A binder for this site faced a problem of mixed chemistry. The target, an archaeal LpdD-like chaperone-like domain-containing protein, offered a helical surface where hydrophobic side chains lay among lysines, glutamates and an arginine. A partner had to cover the oily parts while accommodating charges of both signs.

The target sequence was: MIMAGEGKHRVWLRKQELDKGLVLMLGGGESSHVGGAAYVTPDGDEDIMEVKGHHDMKVLLPIARGACEKYGVPVMAVGGIHIENASKSDIELLVSNCMELLKCI

The starting design was a 68-residue minibinder: SEEEKDEAARRIRAMIREAVESGSEEKEEAAWKKLYEMAKEEKDKDIAILIRGFAEAAEAFFLDLYNQ

Predicted complex (target, then binder):
Amino acid sequence: MIMAGEGKHRVWLRKQELDKGLVLMLGGGESSHVGGAAYVTPDGDEDIMEVKGHHDMKVLLPIARGACEKYGVPVMAVGGIHIENASKSDIELLVSNCMELLKCI
Amino acid sequence: SEEEKDEAARRIRAMIREAVESGSEEKEEAAWKKLYEMAKEEKDKDIAILIRGFAEAAEAFFLDLYNQ
């Protein structure tokens, strides 16, 4: 399990390898939830699912794209991060911490 | 190398923080566009993937703010 950040800004990624694919689960913040999913293939296909009112695709899609490019396999990234009444600063830090997870994939 | 990835991440975070602190949409847009350019020029595949991830996330973050 890969982690970045601290406190209410801490995020984590679980990676499950398959023979021809990769499943990623993203969580953290004050609570974790399923705010969306991103499916990316080496052929360039992308499918997204976003729960209304949630904006987790801002991190799920870049993570799925990065992992797919690195490993050359289909990637499914699922999850989401929530901070109650998040400020612009909170969101920026969460995004930055989520991209730190991509550094370690 | 891990050191190179760490340095790249620190530089990118500083660029984005500076753009956010400026309060300027023009500077914010310039920042993520610069990151896309840096990713294209980067020879190390792992570092290029990292830079592009930051660029994509920053673009999405700033565009969402502009629409609120």

Every structure and outcome here was computed, with predictions rather than experiments deciding how each design fared.

At the start, the binder's third helix lay across the site, reaching the target's Pro62, Ile91 and Met99 and forming salt bridges with its Lys58 and Arg65. The first and second helices added bridges to the target's Lys88, Glu100 and Lys103. Each candidate carried changes to the best binder so far, called the reference, and was compared with it.

## Candidate 1

Glu56→Arg, in the third helix, was predicted to destabilize the complex. The glutamate had rested against the target's Pro62 and Arg65, forming a salt bridge with the latter. The candidate could not be placed with confidence, but a likely cause was that an attraction had become a repulsion between arginines. The starting design remained the reference.

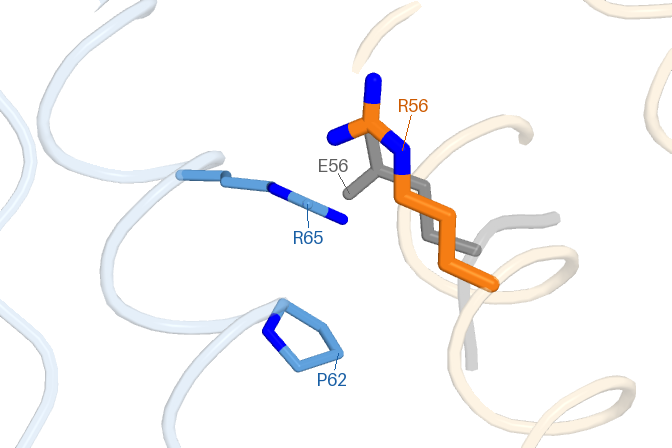
Glu56→Arg is shown beside the target's Pro62 and Arg65, with the old side chain gray, the new one orange and target residues blue. Here and below, any dashes link polar atoms that lie close in one sampled model; the text goes by what most predictions agree on, which may be fewer bonds.

## Candidate 2

Lys45→Glu and Phe61→Leu, both in the third helix, were together predicted to stabilize the complex greatly. Lys45 had leaned on the target's Glu69 and hydrogen-bonded to its backbone, whereas the glutamate only grazed it. Leu61 kept the phenylalanine's contacts with the target's Ile91 and Glu92.

Elsewhere, the binder's Asp46 gained a salt bridge to the target's Lys70, its Arg13 reached the target's Asn97, and its Leu50 met the target's Leu102. Its Lys5 also no longer sat near the like charge of Lys70. This suggested a better overall seating, though neither change could be credited alone. Both were carried into the new reference.

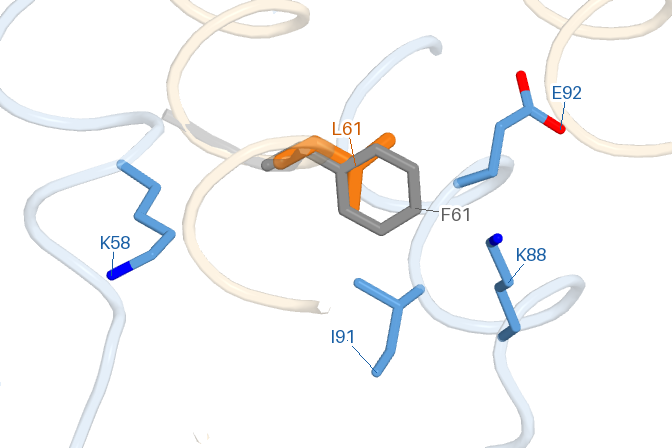
Phe61→Leu is shown with the target's Lys58, Lys88, Ile91 and Glu92.

## Candidate 3

With Asp64→Lys, late in the third helix, the predicted complex was much less stable. The aspartate had lain against the target's Lys58, while the lysine found no lasting partner, probably because the positive charges repelled. The binder's Glu45 also ended up near the target's similarly charged Glu69. Asp64 stayed.

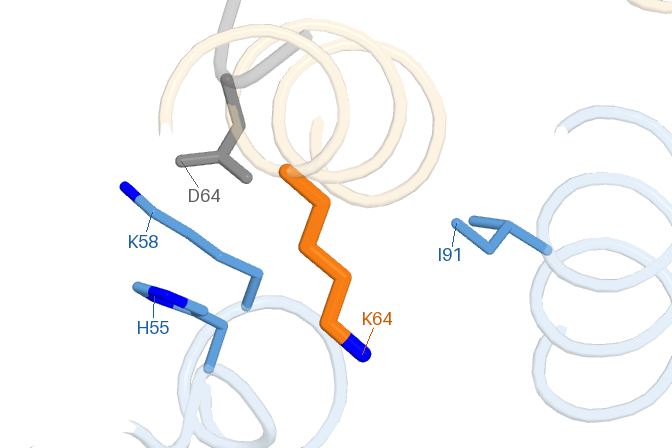
Asp64→Lys appears near the target's His55, Lys58 and Ile91.

## Candidate 4

Ala60→Val, one turn earlier, was predicted to destabilize the complex severely. The alanine had sat against the target's Lys58, and with valine no reliable arrangement emerged. A branched side chain may have been too bulky for so close an approach, and valine also favors helices less. The change was dropped.

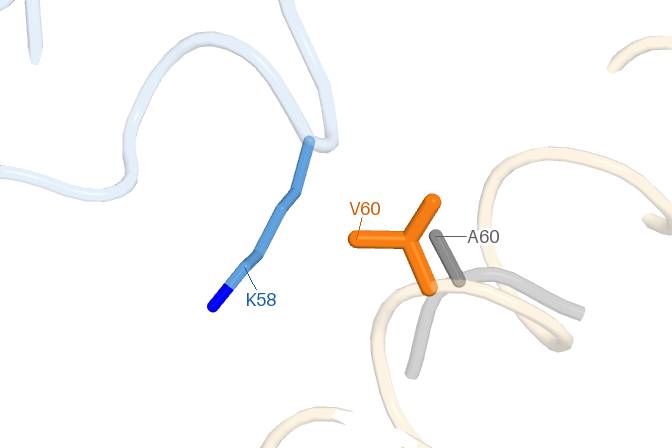
Ala60→Val is drawn next to the target's Lys58.

## Candidate 5

A large predicted destabilization followed Leu50→Ile in the third helix. Leucine had nestled against the target's Leu102 and Lys103, but the isoleucine version had no dependable binding geometry. These side chains are equal in size, so shape was the likelier issue, since isoleucine branches closer to the backbone. Leucine was retained.

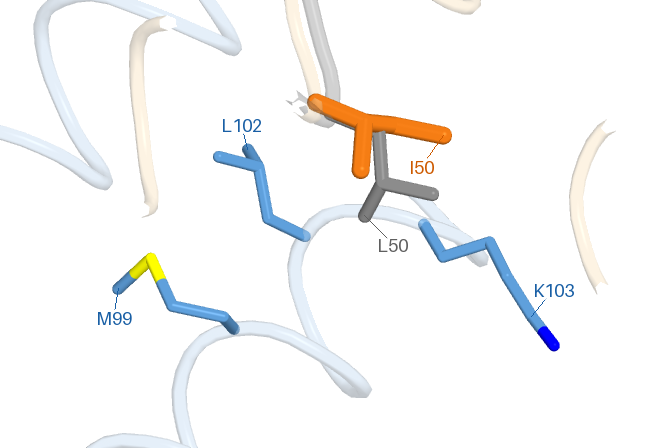
Leu50→Ile is shown facing the target's Met99, Leu102 and Lys103.

## Candidate 6

Val20→Leu in the first helix and Phe54→Tyr in the third were jointly predicted to destabilize the complex sharply. Val20 had touched the target's Lys88 and Glu92, and Phe54 had covered its Ser96, Met99 and Glu100. The new placement was uncertain. Either the longer leucine or the added hydroxyl could have crowded the interface, and neither was kept.

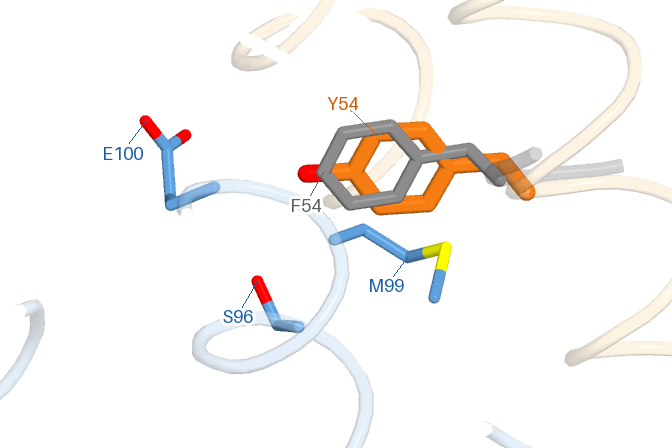
Phe54→Tyr appears with the target's Ser96, Met99 and Glu100.

## Candidate 7

Glu28→Pro in the second helix, combined with Glu45→Asp in the third, left the predicted complex far less stable. Glu28 had formed a salt bridge with the target's Lys88, while Glu45 had only brushed its Glu69. No trustworthy pose was found. Proline, which removes the charge and disrupts helices, was the more obvious suspect, but the pairing left that unproven. Both changes were discarded.

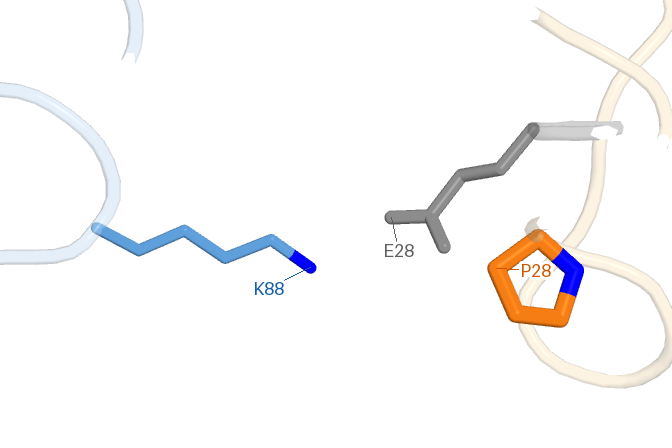
Glu28→Pro is shown by the target's Lys88, with the candidate laid onto the earlier design's pose.

## Candidate 8

Ile16→Lys, in the first helix, was predicted to destabilize the complex substantially. Isoleucine had pressed against the target's Glu92. A lysine might in principle have paired with that acid, yet the candidate had no well-defined position on the target. Compact hydrophobic packing apparently mattered more here than an opposite charge, and Ile16 remained.

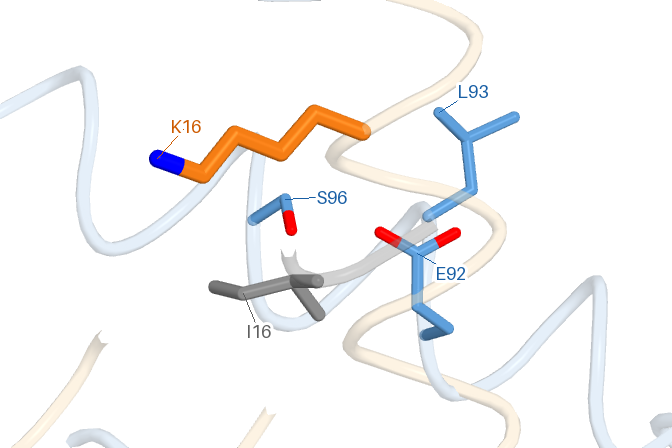
Ile16→Lys is overlaid on the earlier design's pose, near the target's Glu92, Leu93 and Ser96.

## Candidate 9

Gly53→Ala and Tyr66→Phe, both in the third helix, brought a large predicted loss of stability. Position 53 skimmed the target's Pro62, Met99 and Leu102 before and after. Tyr66 had made no consistent contact, whereas Phe66 settled against the target's Lys58, Val59, Ile91 and Val95.

Meanwhile, the binder's Asp46 lost its bridge to the target's Lys70, and its Leu50 parted from the target's Leu102. New packing at one end of the helix may have come at the expense of the other. The reference stood.

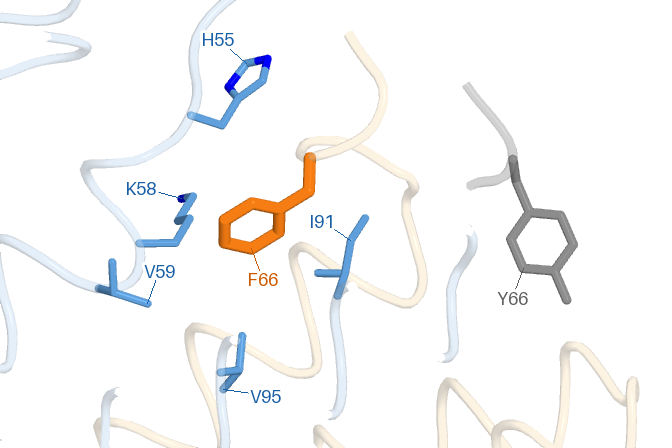
Tyr66→Phe is shown with the target's Lys58, Val59, Ile91 and Val95, the old binder laid onto the new pose.

## Candidate 10

Glu56→Pro was predicted to destabilize the complex heavily. It removed the side chain that had touched the target's Pro62 and bridged to its Arg65, and no credible pose resulted. Like arginine before it, proline could not supply the negative charge, and it probably also distorted the middle of the third helix. Glu56 was kept.

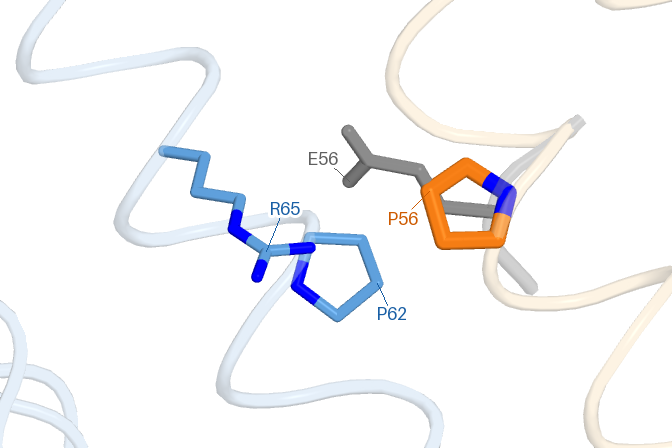
Glu56→Pro is superimposed on the earlier design's pose beside the target's Pro62 and Arg65.

## Candidate 11

For Leu50→Val, the prediction was a strongly destabilized complex. Leucine's contacts with the target's Leu102 and Lys103 gave way to an unresolved placement. Valine shares isoleucine's early branch and is shorter, so both results suggested a need for leucine's particular reach and shape. The reference was unchanged.

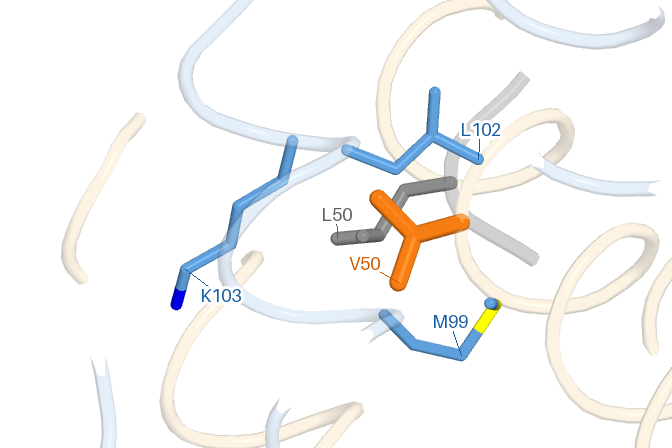
Leu50→Val is drawn with the target's Met99, Leu102 and Lys103.

## Candidate 12

Tyr66→Phe, this time alone, was predicted to destabilize the complex markedly. The tyrosine had no steady partner on the target, and the candidate could not be reliably positioned, so the contacts did not explain the result. Still, removing the hydroxyl was enough for a large predicted loss, which left the effect of Gly53→Ala in candidate 9 unknown. Tyr66 stayed.

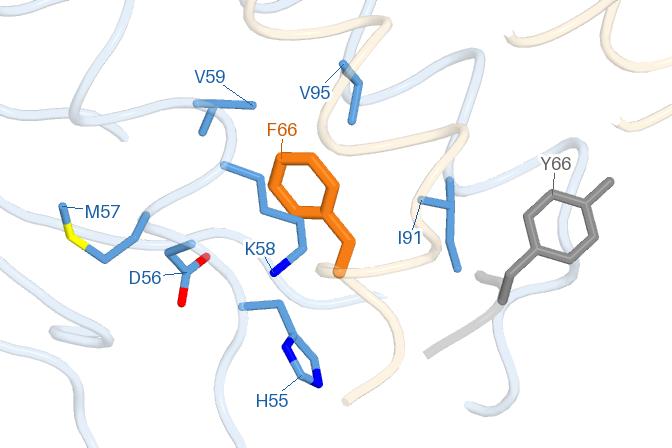
Tyr66→Phe is laid onto the earlier design's pose near the target's Lys58, Val59, Ile91 and Val95.

## Candidate 13

Predicted stability fell steeply with Arg13→Tyr in the first helix. Arginine had lain along the target's Ser96 and Asn97, hydrogen-bonded to Asn97 and formed a salt bridge with its Glu100. With tyrosine, the binding mode was unclear. A rigid, neutral ring presumably could not replace that combination of reach and positive charge, and the change was set aside.

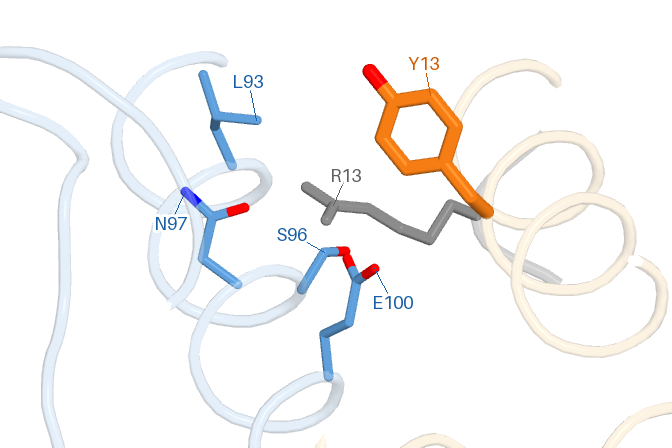
Arg13→Tyr is overlaid on the earlier design's pose by the target's Ser96, Asn97 and Glu100.

## Candidate 14

Ala57→Gly, in the middle of the third helix, was predicted to stabilize the complex. Alanine had rested on the target's Met99, while glycine lightly touched its Lys58, Pro62, Val95 and Met99. Glycine usually costs a helix some stability, but losing the methyl group may have let this one sit more comfortably against the target. This candidate became the reference.

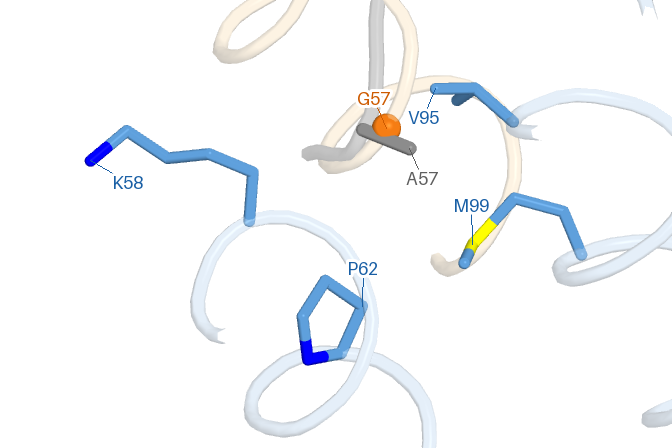
Ala57→Gly is shown among the target's Lys58, Pro62, Val95 and Met99.

## Candidate 15

Arg13→Glu and Ala60→Glu together were predicted to destabilize the complex considerably. Arg13 had engaged the target's Ser96, Asn97 and Glu100, and Ala60 its Lys58, but the candidate had no convincing pose. Glu13 would have faced the like charge of Glu100, while Glu60 may have been too large despite the nearby lysine. Their effects could not be separated, and neither was adopted.

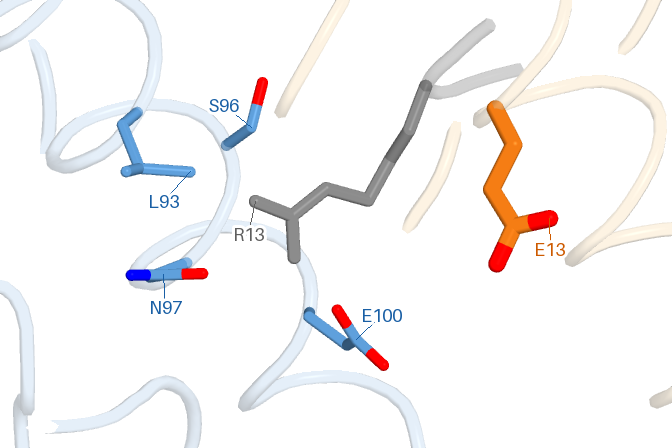
Arg13→Glu is superimposed on the earlier design's pose with the target's Ser96, Asn97 and Glu100.

## Candidate 16

Leu61→Thr, in the third helix, gave a complex predicted to be more stable. Leucine had packed against the target's Ile91 and Glu92, whereas threonine made only glancing contact with its Lys58, Ile91 and Val95. Lighter contact did not itself explain the gain. The progression from phenylalanine to leucine to threonine hinted that less bulk here helped the helix settle. Thr61 joined the reference.

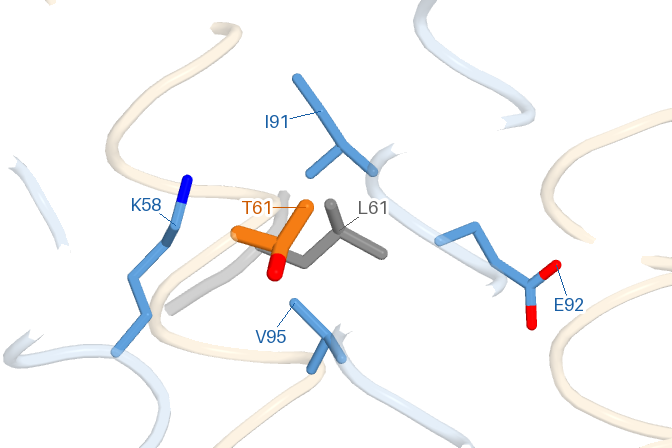
Leu61→Thr appears with the target's Lys58, Ile91, Glu92 and Val95.

## Candidate 17

Glu28→Gln, in the second helix, was predicted to destabilize the complex greatly. The salt bridge to the target's Lys88 vanished, glutamine found no stable contact, and the binder's Val20 also lost touch with Lys88. Because glutamine is nearly the same size as glutamate, the negative charge was probably what held this edge together. Glu28 was retained.

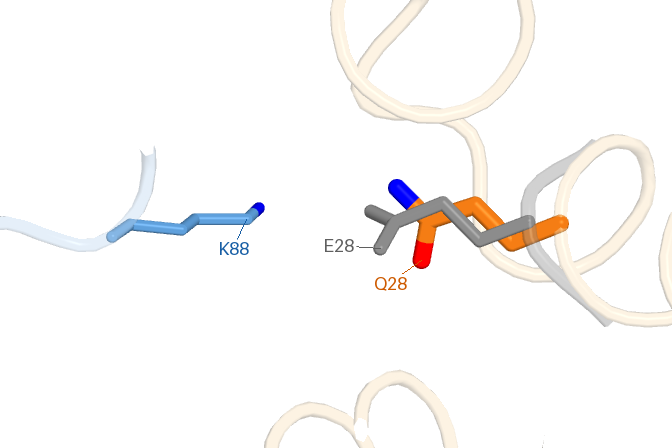
Glu28→Gln is shown next to the target's Lys88.

## Candidate 18

The pair Ile16→Gln and Ala60→Glu led to a major predicted destabilization. Ile16 had contacted the target's Glu92 and Ala60 its Lys58, and afterwards the binder's position was in doubt. The result fitted the earlier losses with a polar residue at 16 and larger residues at 60, though it isolated neither change. Both were dropped.

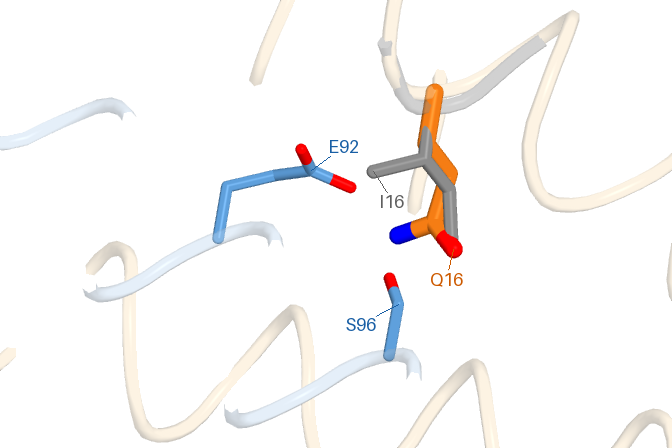
Ile16→Gln is laid onto the earlier design's pose beside the target's Glu92 and Ser96.

## Candidate 19

Gly57→Glu was predicted to destabilize the complex drastically. Glycine had just brushed the target's Lys58, Pro62, Val95 and Met99, and glutamate yielded no reliable pose. A long, charged side chain probably could not fit a largely hydrophobic spot where even alanine had fared worse than glycine. Gly57 remained.

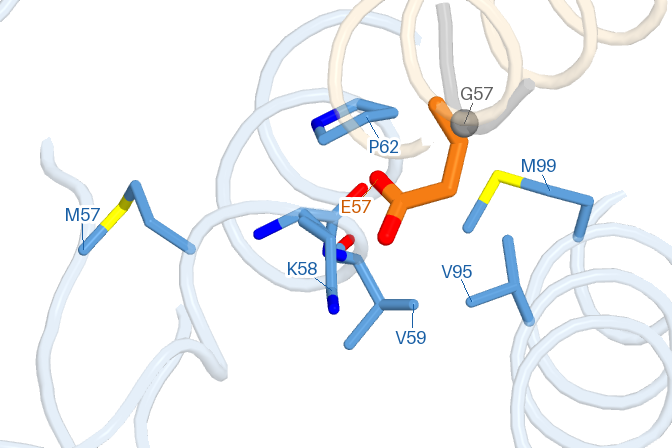
Gly57→Glu is overlaid on the earlier design's pose among the target's Lys58, Pro62, Val95 and Met99.

## What the target asked of a binder

The best design overall was candidate 16, which differed from the start by Lys45→Glu, Ala57→Gly and Phe61→Thr. Its interface was modelled with confidence, and its complex was predicted to be far more stable than the original.

Its sequence was: SEEEKDEAARRIRAMIREAVESGSEEKEEAAWKKLYEMAKEEKDEDIAILIRGFAEGAEATFLDLYNQ

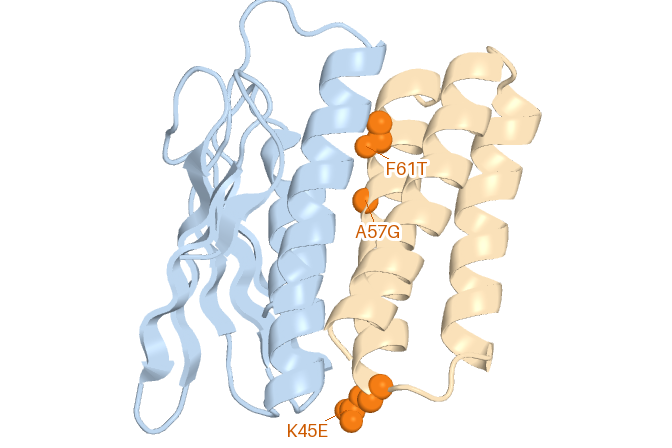
The whole final complex is shown with the target pale blue, the binder pale orange and the side chains that differ from the start as orange spheres.

The predictions favored small residues where the binder's third helix faced the target's Lys58, Val95 and Met99: glycine at 57, alanine at 60 and threonine at 61. Around these, they favored well-fitted hydrophobic side chains, with Leu50 against the target's Leu102 and Lys103, and Ile16 against its Glu92. The binder's Val20, Ile49 and Phe54 added packing, though none was changed alone.

They also favored complementary charges. The binder's Glu28, Glu56 and Asp64 paired with the target's Lys88, Arg65 and Lys58, respectively, and its Arg13 with the target's Glu100. Further bridges, not directly tested, joined the binder's Asp6, Asp46 and Arg52 to the target's Lys103, Lys70 and Glu69.

The changes to avoid, by these predictions, were reversing or removing the tested charges, adding bulk at 57 or 60, branching near the backbone at 50, placing lysine at 16, putting proline into a contacting helix and removing the hydroxyl of Tyr66.